The target is uS15, a protein of the small ribosomal subunit, from Maridesulfovibrio salexigens. The binder is a nanobody, and both chains are numbered sequentially, without an antibody scheme. All structures and binding outcomes here are computed, not measured.

Target sequence: MVMTAEAKAKVIEEYQTKPGDTGSPEVQVALLTARIKYLTDHFKTHKKDFHSRTGLLKMVGQRRNILKYLKSKDVQRYRDLIARLGLRK

Starting nanobody: EVQLVESGGGLVQPGRSLTLSCAASGFSVSDYLMGWYRQAPGKQRELVAAIEGDNTQYADSVKGRFTISRDNAKNSIYLQMNSLRPEDTALYYCAALDLNAKILDLYWGQGTQVTVSS

Predicted complex (target, then binder):
Amino acid sequence: MVMTAEAKAKVIEEYQTKPGDTGSPEVQVALLTARIKYLTDHFKTHKKDFHSRTGLLKMVGQRRNILKYLKSKDVQRYRDLIARLGLRK
Amino acid sequence: EVQLVESGGGLVQPGRSLTLSCAASGFSVSDYLMGWYRQAPGKQRELVAAIEGDNTQYADSVKGRFTISRDNAKNSIYLQMNSLRPEDTALYYCAALDLNAKILDLYWGQGTQVTVSS
């Protein structure tokens, strides 16, 4: 299951740091979080799809790496982002 | 507390073999999606192999040379690396993902260095 172009555009619009932003840490993490949610929901009914599980593993790792980078660059942007996305413990 | 401790890294000549181990505590390796990542200098971490239950998957660059396995009694996973090449040189990390967690995130070990060099 893949995100529709419309769902992707909504995420970009919500998290862009300025008009035209499609590549900032905020946008990248938001898109990964949405894709992770879609895959996680998929697995509730398709537990035998191991190939999609390794895709999930890769995306979670990518998100963690980008968040680590953002935290090292700007702690306040990092804190704001994880609060907006519900990624705080 | 979840902990992952990698071991077994070292300096080896090309064409040789090496077995990495990852001892887990705080959870059962049979219940998590487990994997090995590696990070070469100046590169991002990449998934090398994954295991969940009886299912395994490998990066194309290591298929046929590396084998991931799990020992539930020792709560450990392993990476058997055969026919090692200089490009396999990296810091190797054990990773674990609880698919039932409210917020998905990876647990990592500290890593074990593998250096393949003449």

The site is mostly helical. Target F50, L56, L57 and V60 offer hydrophobic surface among the basic side chains of R53, K58, R63 and R64, and a loop near the C terminus adds L87 and R88.

The starting nanobody covers target L57 with L33 from CDR1, L97 from CDR3, and framework residues Y37 and L47. In CDR2, E52 forms a salt bridge with target R53. In CDR3, L104 and L106 lie against target V60, while D105 pairs with target R64. This sequence is the first working design, the best so far, against which mutations are judged.

## Design 1

I103W, in CDR3, is predicted to bind worse. The isoleucine rests on target L87 and R88, and with tryptophan there the nanobody cannot be placed reliably. The indole may be too bulky beside that loop, so I103 stays.

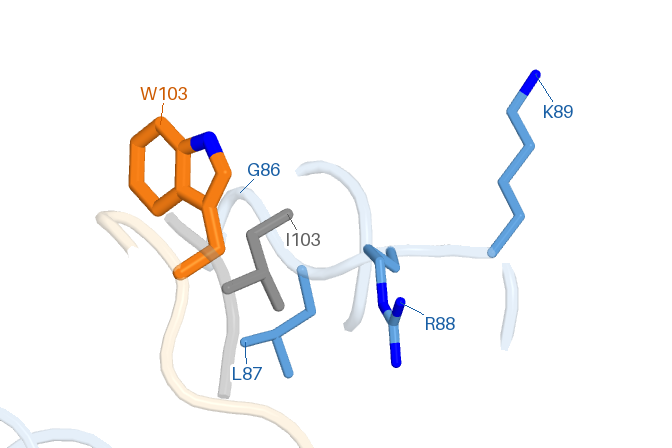
I103W near target L87 and R88, with the old side chain in gray, the new one in orange and target residues in blue. Only one of the repeated predictions is pictured each time, with dashes for its possible hydrogen bonds; some don't hold up in repeat predictions, and the text doesn't count them.

## Design 2

S28T+Q57F+I103V leaves predicted binding about the same and is not kept. Binder F57 gives up the glutamine's hydrogen bonds to target H51 and T54 but extends its packing to K58. The shorter V103 holds target L87 and loses R88, while binder position 28 stays off the interface. Binder D105 also loses its salt bridge, so gains and losses may cancel.

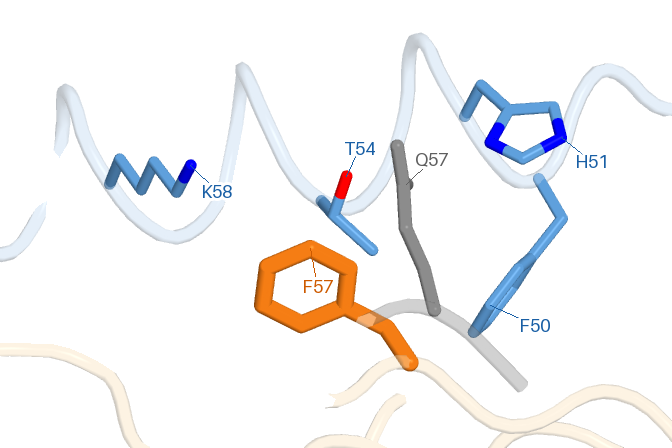
Q57F beside target F50, H51, T54 and K58.

## Design 3

A50Y+E52W+L106E outperforms the start in silico and becomes the working design. The pose shifts. Where the alanine hardly reached, binder Y50 covers target R53, T54 and L57, and binder W52 lies on target R53 in place of the old salt bridge. E106 keeps the leucine's contact with target V60, adding a salt bridge to R63 and a backbone hydrogen bond to R88. Aromatics on the helix and an acid among arginines both make chemical sense, but this design cannot apportion the credit.

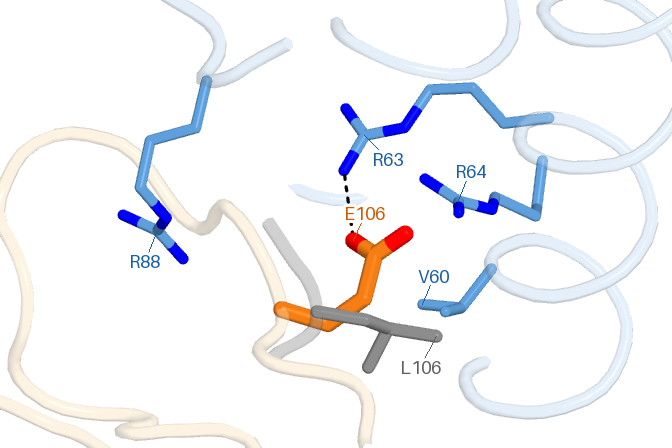
L106E among target V60, R63, R64 and R88, with the old binder laid onto the new pose.

## Design 4

Predicted binding is far worse with Q57H+N100V+Y107Q, and no trustworthy pose emerges. Binder Q57 and N100 only graze target T54 and K44, respectively, whereas Y107 lies against target R88. Losing that ring is a plausible cause, though the other mutations may contribute.

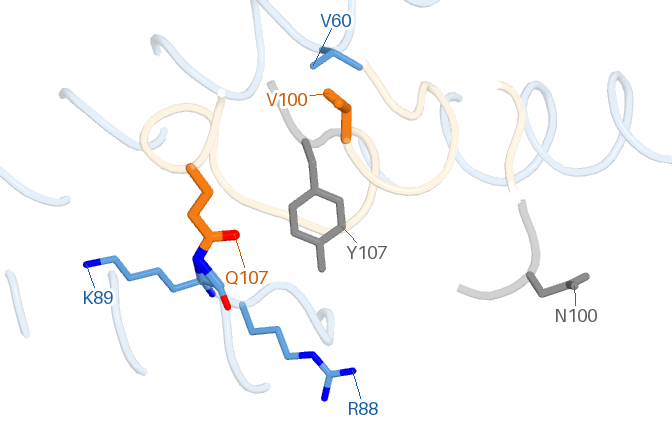
Y107Q and N100V with target V60, R88 and K89, the old binder superposed on the new pose.

## Design 5

L104Y is predicted to bind slightly better and is carried forward. The leucine contacts target I36 and L56; the tyrosine instead reaches K37, T40 and D41, hydrogen bonding to D41. The backbone hydrogen bond to target R63 survives, and binder D105 gains a salt bridge to that arginine. Trading hydrophobic contacts for more polar ones may be why the margin is small.

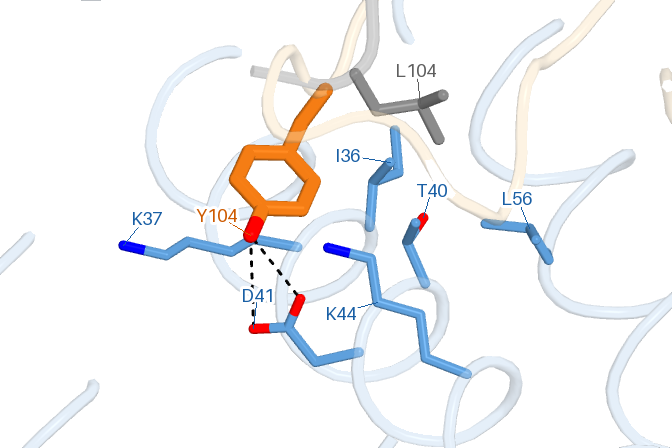
L104Y with target I36, K37, T40, D41 and L56.

## Design 6

N55I+N100K+D105E underperforms the working design in silico by a wide margin. Binder D105 forms salt bridges with target R63 and R88 and hydrogen bonds with the R88 backbone, yet E105 makes no lasting contact. Since the charge is unchanged, side-chain length may be what matters. Locally, less happens at the other positions: I55 still meets target F50, and K100 loses only a marginal contact with target K44.

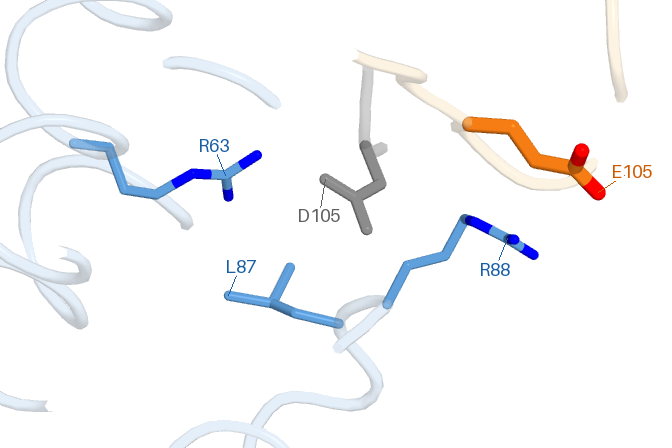
D105E beside target R63, L87 and R88.

## Design 7

Y50V+E106F+Y107D is predicted to bind far worse. The complex is too uncertain to read, so only the old contacts offer clues. The mutations remove the ring over target R53, T54 and L57, the acid paired with target R63, and the tyrosine on target R88. Any of these losses could matter.

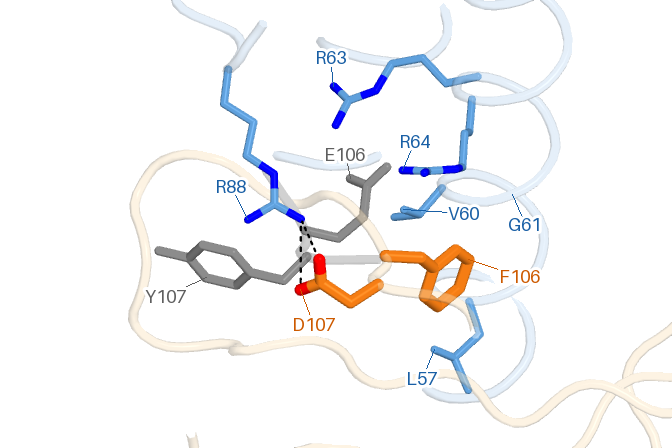
E106F and Y107D near target V60, R63, R64 and R88.

## Design 8

With L33N+N100Y+D105Y, the nanobody greatly underperforms in silico and finds no dependable pose. Asparagine puts a polar group where leucine met target L57, and Y105 cannot reproduce the aspartate's salt bridges to target R63 and R88. Either seems costlier than disturbing the faint contact between binder N100 and target K44.

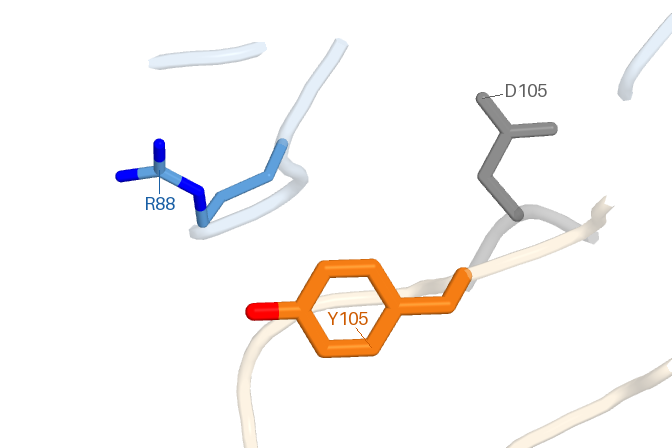
D105Y and target R88, with the old binder overlaid on the new pose.

## Design 9

N55G, in CDR2, is predicted to bind worse. The asparagine leans on target F50, which glycine scarcely reaches. New hydrogen bonds from binder Y50 to target T54 and from binder W52 to the backbone of target K47 do not compensate. The cost may come from lost packing or a more flexible loop.

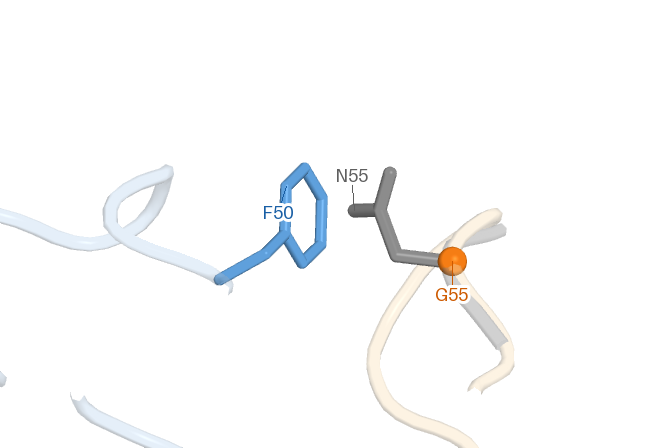
N55G next to target F50.

## Design 10

L33Y+E106Q gives far worse predicted binding. Binder Y33 keeps target L57 and adds a hydrogen bond to R53. Q106 still covers target V60, but offers R63 only a neutral hydrogen bond, and neighbouring binder D105 loses its salt bridge to target R88. Weaker charge pairing is a reasonable explanation, although the larger ring at position 33 could share the blame.

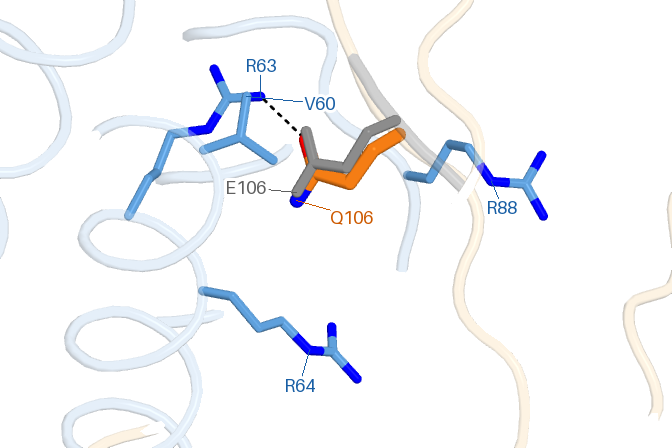
E106Q among target V60, R63, R64 and R88.

## Design 11

Y50A, a return to the starting residue, probably underperforms the working design in silico. The tyrosine spans target R53, T54 and L57, while alanine just brushes L57. The salt bridge from binder D105 to target R88 also goes. This tentatively suggests that the ring contributes in its own right, and Y50 stays.

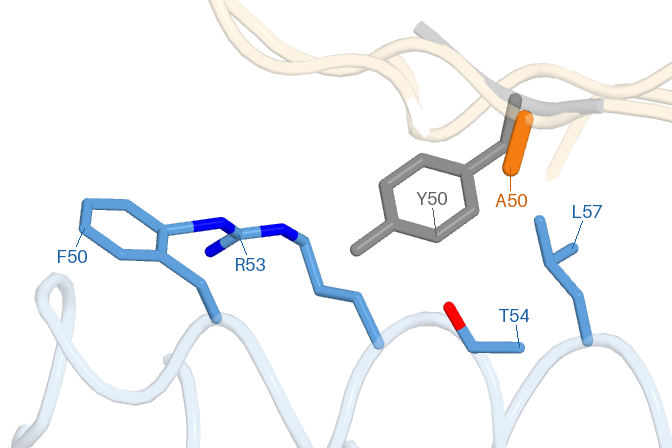
Y50A with target F50, R53, T54 and L57.

## Design 12

L33M+A101Q+Y104Q is predicted to bind worse. Binder M33 reaches beyond target L57 to F43 and R53, but CDR3 loosens. Q101 loses the alanine's backbone hydrogen bond to target K44, and Q104 lets go of target T40 and D41. Binder D105 also parts from target R63, so the CDR3 losses may outweigh the added packing.

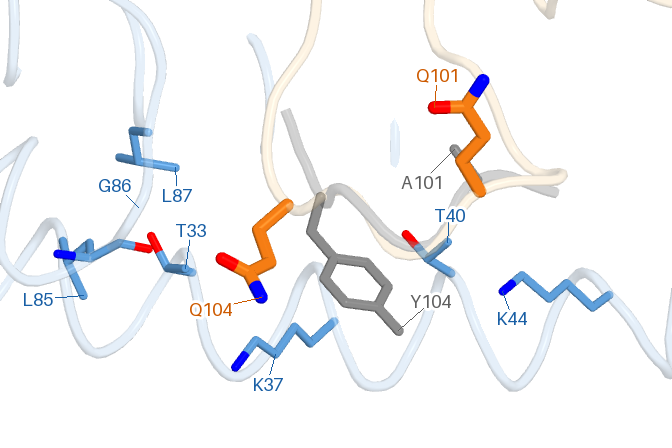
Y104Q and A101Q near target K37, T40 and K44.

## Design 13

L33I+Y104L is predicted to bind better and becomes the working design. The restored L104 sits on target I36 and T40. Binder I33 touches target L57 just as leucine did, but Y50 now hydrogen bonds to target T54 and W52 gains target F43. This sequence differs from design 3 only by L33I and beats a design that had edged past it, which points to the isoleucine. Its own contacts do not explain the gain; its branched shape may help seat the CDR2 aromatics.

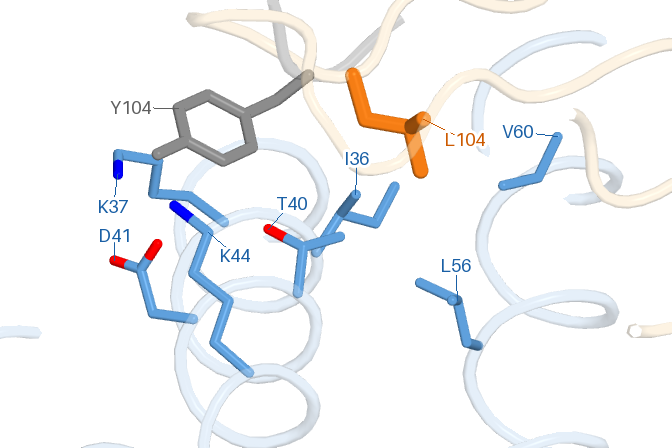
Y104L with target I36, K37, T40, D41 and L56.

## Design 14

V29I+W52E+L104Q underperforms the new working design in silico. Binder W52 now spreads over target F43, R53, L56 and L57, and glutamate replaces all of that with a salt bridge to R53. Q104 keeps target I36 and hydrogen bonds to T40 and R63, while binder position 29 remains away from the target. Framework contacts with target N65 are also lost. The salt bridge seems a poor exchange for the indole, though it is not tested alone.

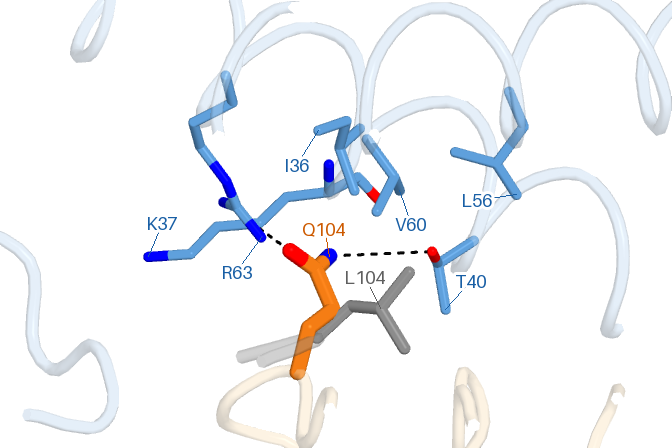
L104Q beside target I36, T40 and R63.

## Design 15

For W52N+L99H, predicted binding is worse. Of the tryptophan's partners, N52 retains only target R53, and H99 merely skims target T40, where leucine was seated. Binder L104 also loses its backbone hydrogen bond to target R63. Both mutations remove hydrophobic surface, which may account for the result.

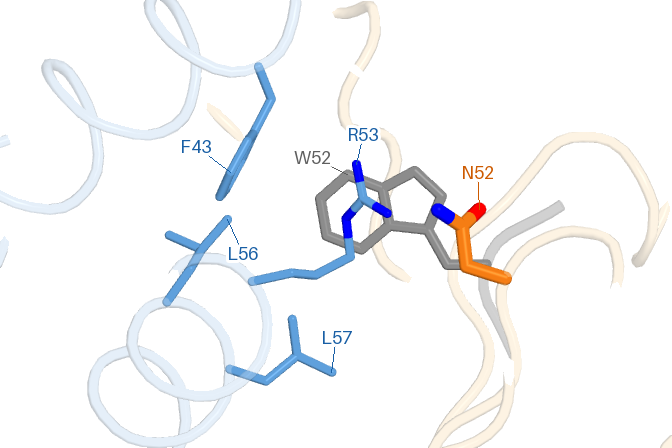
W52N with target F43, R53, L56 and L57.

## Design 16

L99T on its own underperforms in silico. The shorter threonine hardly reaches target T40, and binder L104 loses its hold on T40 as well. As with histidine, a more polar residue fails to reproduce the leucine's packing, suggesting that this position needs aliphatic reach.

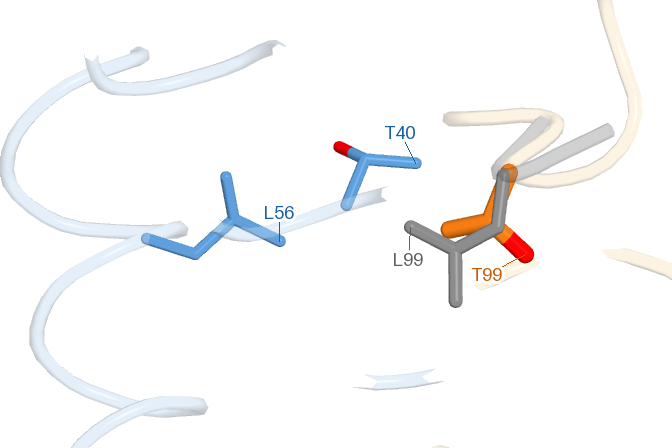
L99T near target T40 and L56.

## Design 17

D105E+E106I is predicted to bind far worse, and the nanobody has no well-defined placement. One mutation lengthens the aspartate fitted against target L87 and R88; the other removes the charge facing target R63. Their effects cannot be separated, but an acid at position 105 is evidently not enough here.

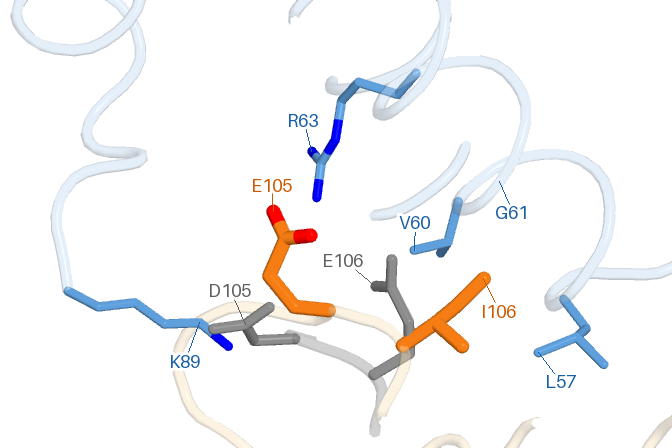
D105E and E106I near target V60, R63 and K89, with the old binder laid onto the new pose.

## Design 18

L104D+D105K+Y107E underperforms severely in silico, leaving no credible pose to inspect. A carboxylate replaces the leucine on target I36 and T40, lysine reverses the charge beside target R88, and the ring against that arginine is gone. The loop becomes no less acidic overall, so where the charges sit probably matters.

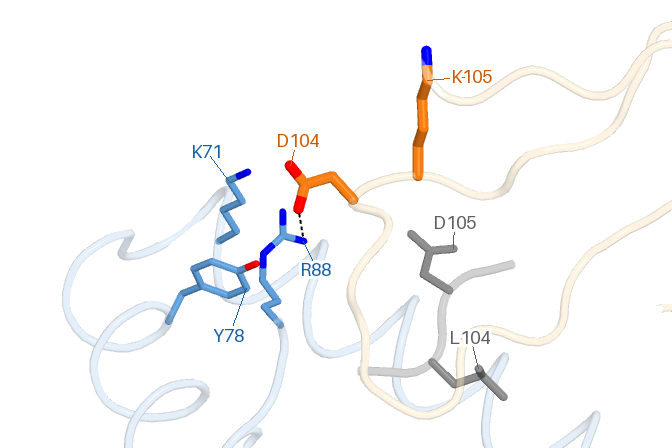
L104D and D105K with target K71, Y78 and R88, the old binder superposed on the new pose.

## Design 19

W52E+N55G+E106L is predicted to bind far worse. In a shifted pose, binder E52 pairs with target R53 but abandons F43, L56 and L57, and G55 drops out of the interface. Binder L106 covers target V60 without the glutamate's bonds to R63 and R88. Both CDR2 packing and CDR3 charge pairing suffer, which may explain the size of the drop.

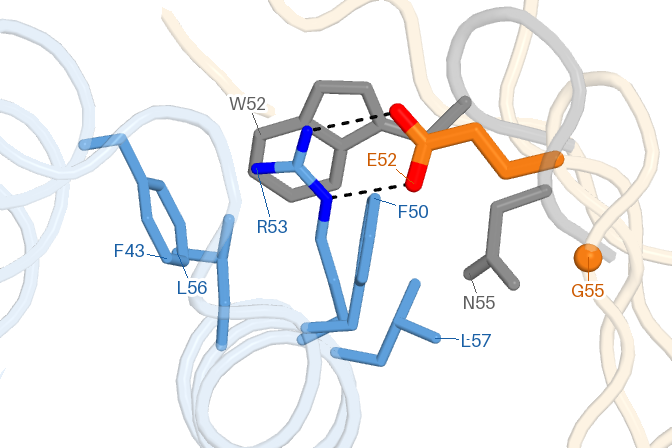
W52E and N55G with target F43, F50, R53, L56 and L57.

## The final design and what the target wants

The best overall is design 13, which carries L33I+A50Y+E52W+L106E and is predicted to bind far better than the start. Its interface is modelled with moderate confidence.

Final nanobody: EVQLVESGGGLVQPGRSLTLSCAASGFSVSDYIMGWYRQAPGKQRELVAYIWGDNTQYADSVKGRFTISRDNAKNSIYLQMNSLRPEDTALYYCAALDLNAKILDEYWGQGTQVTVSS

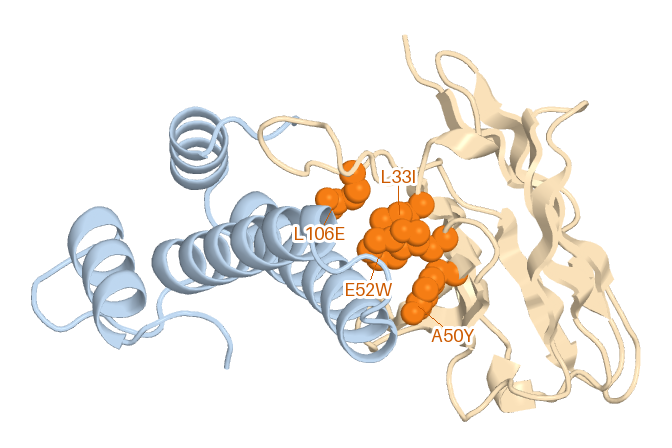
The final complex, with the target pale blue, the binder pale orange and side chains that differ from the start as orange spheres.

The predictions favor broad aromatic cover around target R53 and L57: tryptophan at binder position 52 and, probably, tyrosine at 50. Isoleucine is preferred over leucine at binder position 33, and asparagine over glycine at 55. Binder Y37, L47 and L97 also surround target L57, but they are never varied.

Against target R63 and R88, the predictions favor the CDR3 run of D105, E106 and Y107: a short acid, a longer acid that also packs on target V60, and an aromatic ring. Once this run is in place, every design that alters it has far worse predicted binding, although each carries more than one mutation. Nearby, leucines at binder positions 99 and 104 suit the patch around target T40, with tyrosine also acceptable at 104.

The changes to avoid are those that lengthen D105, neutralize or reverse the acids, shrink the CDR2 aromatics, make position 99 polar or put tryptophan at 103. Basic as this site is, it appears to reward acids only at particular positions, and around target R53 the predictions favor packing over a salt bridge.